Side-chain replacements in a nanobody against a DUF7480 protein

An arginine stood out from one strand of the target, a DUF7480 domain-containing protein from Enterobacterales, and in the starting model the nanobody's binding loops (CDRs) gathered around it. All structures and changes in binding described here were computed, not measured.

Target sequence: MRKYLLAAAVFLLAGCPGPGDRMVPRQSADVVTKGHSVCVVSPLGSEERITAVQINEEQGNALHKTFDDAPVYVARGDCLPVFGFTFSPGKKYSVAYDVKSDSYSSHLVTTEFSTAENASGVISIQPLN

Starting nanobody: EVQLVESGGGLVQPGGSLRLSCAASGFNFGMSTMSWVRQAPGKGLEWVAVIGGENILSHYVDSVKGRFTISRDNAKKSLYLQMNSLRAEDTAVYYCAREDFRHGSEFDDGNFVRGQGTLVTVSS

Residues are numbered sequentially along each chain, not by an antibody scheme. Every replacement was in the binder, and each mutant was compared with the template, the best design up to that point.

The first mutant combined M31N and H59D. In CDR1, M31 lay against target E58, K92, Y93, S94 and L128. In CDR2, H59 hydrogen-bonded to target D98, S106 and the H107 backbone, and touched target L108. Predicted affinity decreased sharply. No reliable pose emerged, but lost methionine packing and an aspartate facing target D98 were both plausible costs.

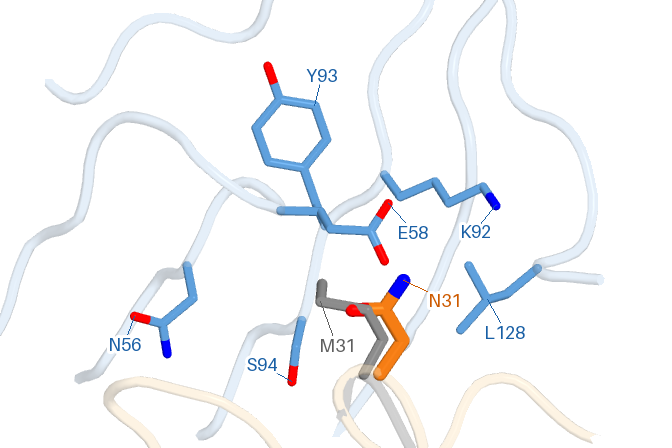
M31N laid onto the earlier pose, with the old side chain gray, the new one orange and target residues, including E58, K92, Y93 and L128, blue. These views use one predicted model apiece and draw its polar contacts as dashes; the text follows the consensus of the predictions, so the two can differ.

Next came G52I with D100L. G52 in CDR2 had only grazed target S94 and L108, and D100 in CDR3 had grazed target R26 and S28. This pair was predicted to weaken binding. The model could not place the mutant with confidence, so crowding by isoleucine remained a guess, inseparable from any effect of the leucine.

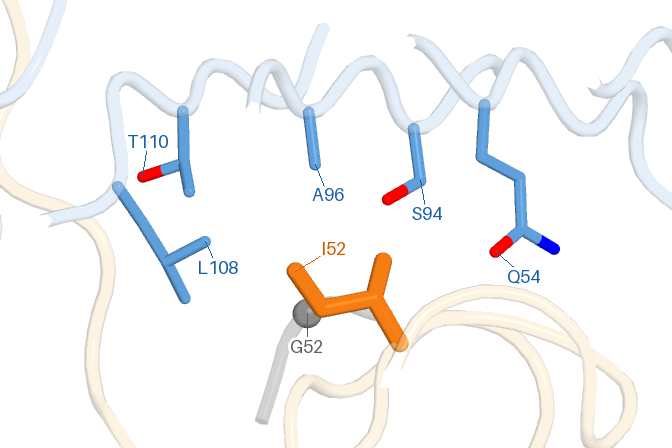
G52I near target Q54, S94, A96, L108 and T110.

N28H replaced a CDR1 asparagine that hydrogen-bonded to target E58. It was predicted to be harmless, with no real gain, and was not kept. In a shifted pose the histidine rested against target K92 and L128, perhaps making up for the lost bond.

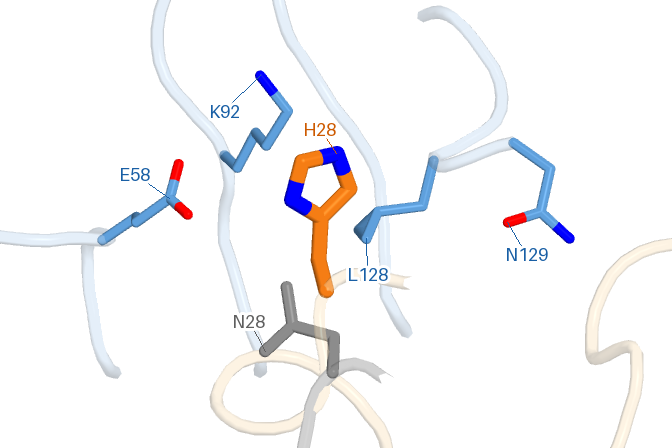
N28H among target E58, K92, L128 and N129.

M31D changed only the methionine that lay across target E58, K92, Y93, S94 and L128. The modelled interaction got much weaker, and no trustworthy pose was found. Methionine's long, flexible side chain can fit against leucine and the hydrocarbon parts of polar residues. A short aspartate probably lost that fit while bringing a negative charge near target E58.

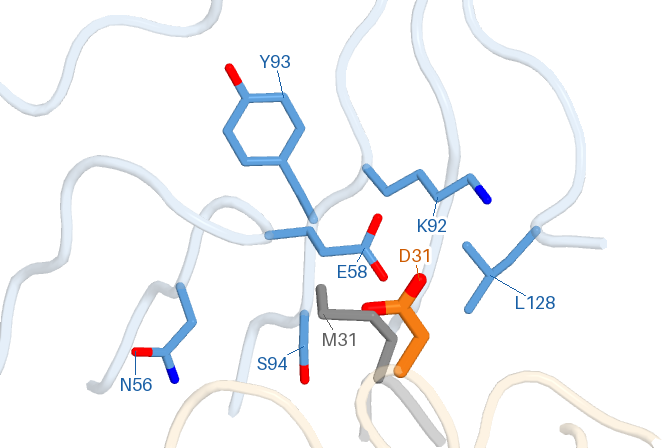
M31D laid onto the earlier pose, beside target E58, K92, Y93, S94 and L128.

F101S and F107Y altered CDR3, where F101 leaned on target R26, the prominent arginine, and F107 on target R22. Predicted affinity increased, and this mutant became the template. The pose moved, leaving S101 just brushing target E112 and Y107 without a lasting partner. Hydrogen bonds from binder H59 to target S106 and from binder H103 to target D30 also disappeared. The contacts did not explain the gain, and neither replacement could be credited alone.

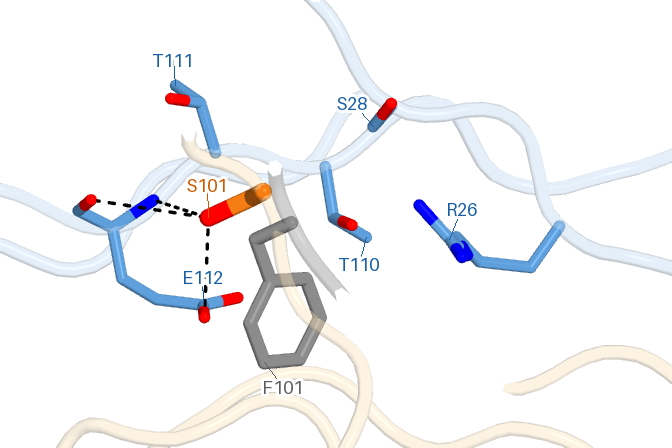
F101S near target R26, S28 and E112.

I56F put an aromatic ring in place of a CDR2 isoleucine that touched target H64. The mutant was predicted to bind more tightly and was carried forward. With the pose adjusted, F56 spanned target Q54, H64 and T66, suggesting that a broad, flat side chain covered these strands better. Binder E54 also settled against target Q54 and H64, and binder M31 reached target N56, although the binder's G53 backbone lost its bond to target S94.

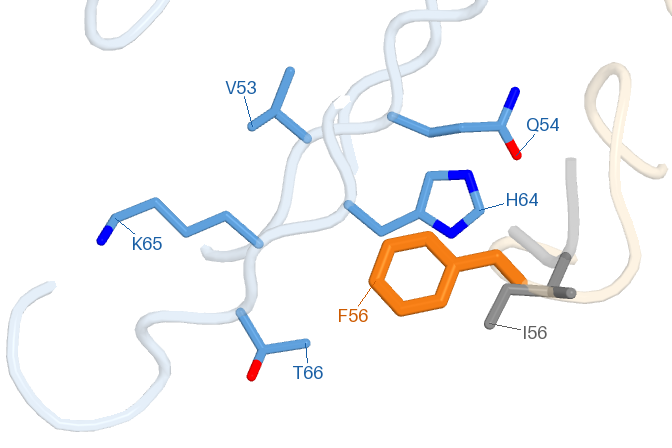
I56F beside target Q54, H64, K65 and T66.

G52A added a methyl group where glycine lightly touched target Q54 and L108. It was predicted to be helpful and joined the template. Alanine still made only light contact, now with target A96 too. As the pose shifted, binder E54 gained a hydrogen bond to target H64, while binder T33 lost a backbone bond to target E112 and binder E99 its salt bridge to target R26. The methyl may have filled a small gap or steadied the loop, since alanine allows fewer backbone shapes than glycine.

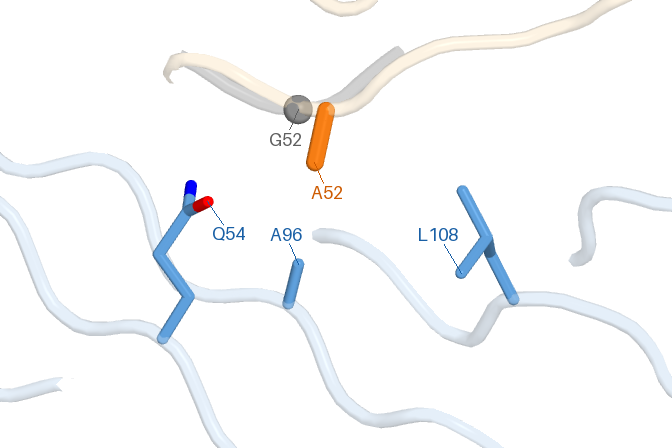
G52A facing target Q54, A96 and L108.

S101D was paired with D109Q in CDR3. S101 had skimmed target S28, T111 and E112, whereas D109 had no persistent contact. Predicted affinity was essentially unchanged, so the template stayed. D101 lay against target E112, Q109 remained unengaged, and binder E54 lost its hydrogen bond to target H64. Both replaced positions seemed tolerant in this pose.

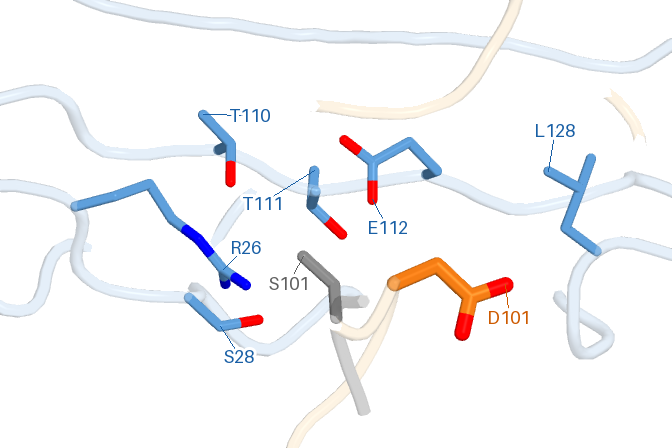
S101D near target R26, S28, T111 and E112.

E54Q and F56Y were tried together. Binder E54 had touched target Q54 and hydrogen-bonded to target N56 and H64, while binder F56 covered target Q54, H64, K65 and T66. The modelled interaction got weaker. In the altered pose, the new glutamine only rested on target N56, and the tyrosine kept just a backbone hydrogen bond to target Q54. Losing the grip around target H64 probably outweighed a new salt bridge from binder D108 to target R26, though either replacement could have been responsible.

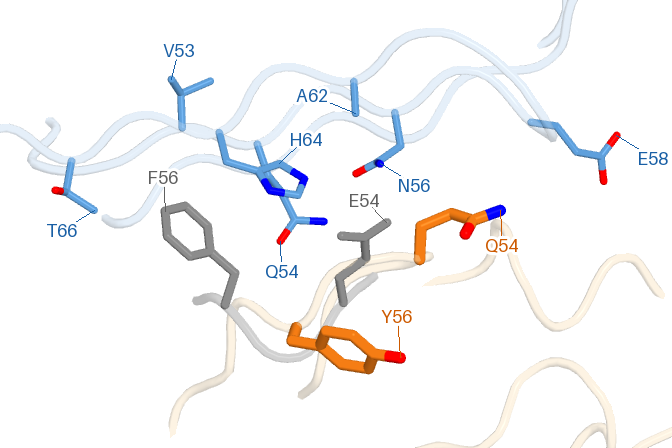
E54Q and F56Y with target Q54, N56, H64 and T66.

E54Y exchanged that same glutamate, with its bonds to target N56 and H64, for tyrosine. This mutant was predicted to bind far more weakly. The ring lay on target N56 and S94, without either hydrogen bond or any contact with target H64. The pose shifted and neighbouring CDR2 backbone groups bonded to target Q54, apparently a poor substitute for the glutamate's fit.

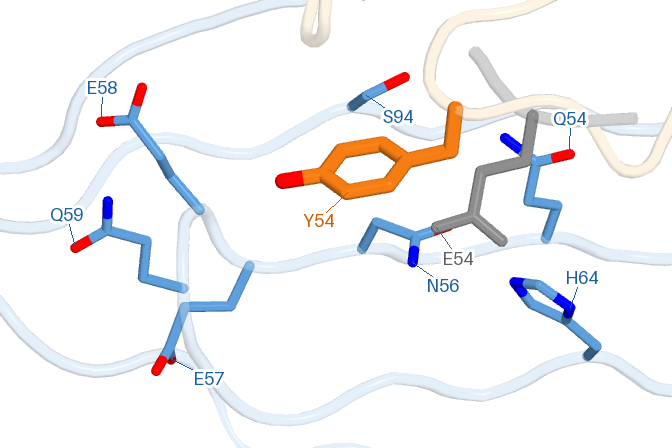
E54Y among target Q54, N56, H64 and S94.

E54R reversed the charge of the side chain that met target Q54, N56 and H64. Predicted affinity decreased. Arginine stayed against target N56 but bonded to the backbone of target E57 and E58. In the shifted pose, binder F56 left target T66 and binder H59 lost its bond to target D98. Since arginine cost less than neutral tyrosine, shape and hydrogen-bond geometry probably mattered here beyond charge alone.

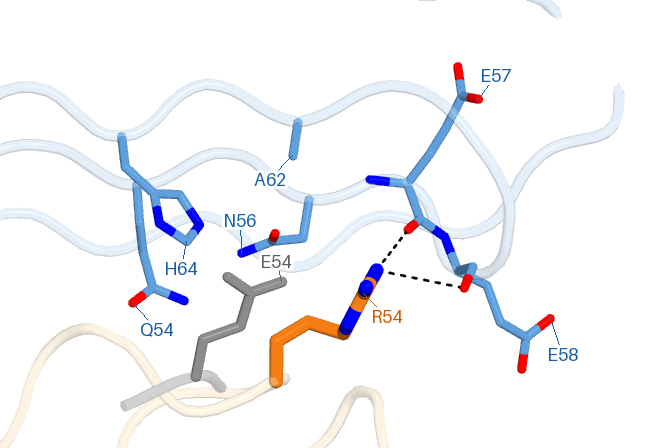
E54R near target N56, E57, E58 and H64.

H103Y replaced a CDR3 histidine in glancing contact with target D30 and V31. The modelled interaction stayed about as strong, and the template was retained. The pose moved, but tyrosine merely skirted target R26 and S28, consistent with a position at the fringe of the interface.

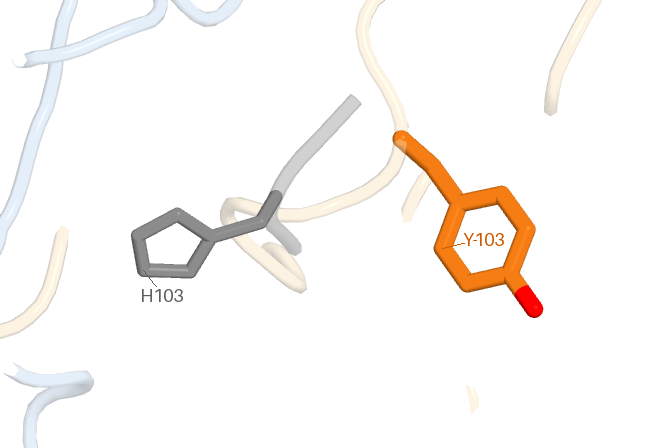
H103Y with the old binder laid onto the new pose and no target residue close enough to draw.

H59Y enlarged the CDR2 histidine that hydrogen-bonded to target D98 and sat against target S106, H107 and L108. The replacement was predicted to be harmful. Tyrosine kept that packing, reached target P25 and bonded to the target's S106 backbone, but gave up the bond to target D98. A well-placed donor for that carboxylate appeared to be worth more than extra contact.

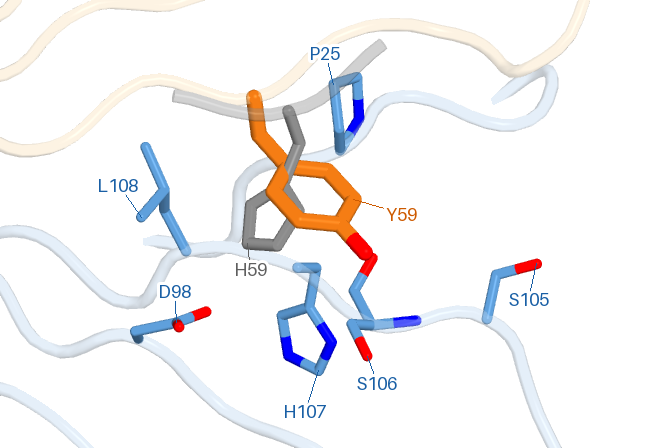
H59Y beside target P25, D98, S106, H107 and L108.

M31N was then combined with F112D. M31 lay in the patch formed by target N56, E58, K92, Y93, S94 and L128, and F112 in CDR3 rested on target R22. Together they were predicted to weaken binding greatly. In a shifted pose, N31 hardly reached target E58 and E112, D112 found no stable partner, and binder E54 lost its bonds to target N56 and H64. Lost methionine packing would fit the M31D result, although removing the phenylalanine may also have contributed.

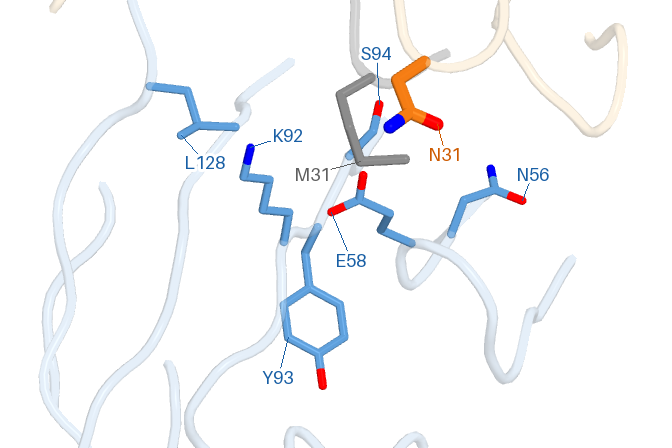
M31N with target N56, E58, K92, Y93, S94 and L128.

T33H and A52T enlarged a CDR1 threonine that hydrogen-bonded to target E112 and the alanine that brushed target Q54, A96 and L108. Predicted affinity decreased steeply. H33 bonded to target S94 and pressed on target T110 and E112, while T52 bonded to target Q54. The pose changed, however, and binder E54 again lost its bonds to target N56 and H64. Added bulk at either position may have displaced CDR2.

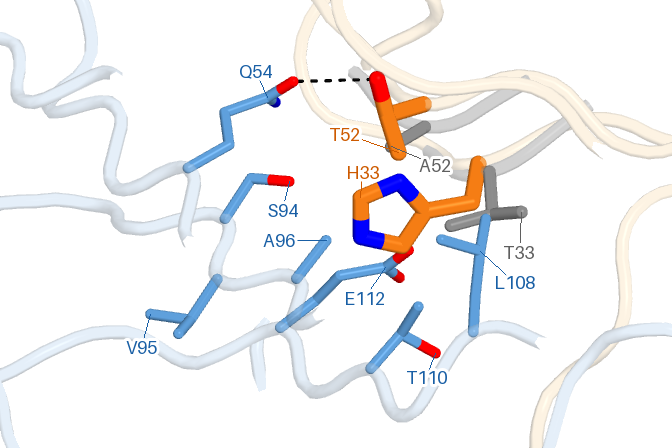
T33H and A52T near target Q54, S94, A96, T110 and E112.

The best design overall carried G52A, I56F, F101S and F107Y. It had a confidently modelled interface and was predicted to bind far more tightly than the starting nanobody.

Final nanobody: EVQLVESGGGLVQPGGSLRLSCAASGFNFGMSTMSWVRQAPGKGLEWVAVIAGENFLSHYVDSVKGRFTISRDNAKKSLYLQMNSLRAEDTAVYYCAREDSRHGSEYDDGNFVRGQGTLVTVSS

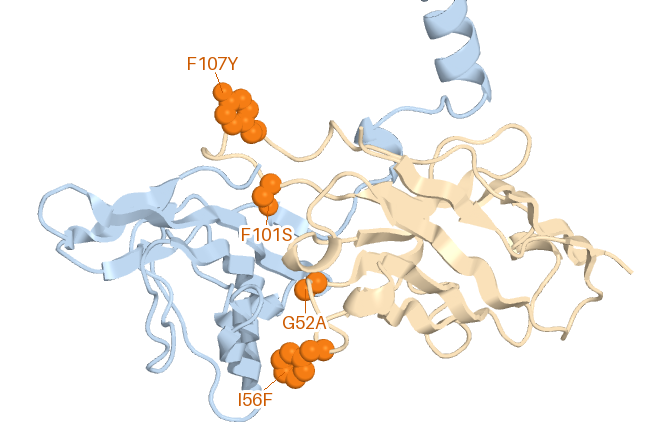
The whole final complex, with the target pale blue, the binder pale orange and side chains that differ from the start as orange spheres.

Against this target, the predictions favored a binder anchored by CDR1 and CDR2. They preferred a long, nonpolar methionine at binder position 31, a glutamate at 54 engaging target N56 and H64, a phenylalanine at 56 across target H64 and T66, and a histidine at 59 bonding to target D98. Alanine suited position 52. Binder W47, V50 and L57 supplied further packing but were never varied. In CDR3, serine at 101 and tyrosine at 107 were favored as a pair, while binder positions 28 and 103 tolerated the replacements tried. The predictions argued against short polar or acidic residues at 31, against replacing E54 or H59 and, less certainly, against added bulk at 33 or anything larger than alanine at 52.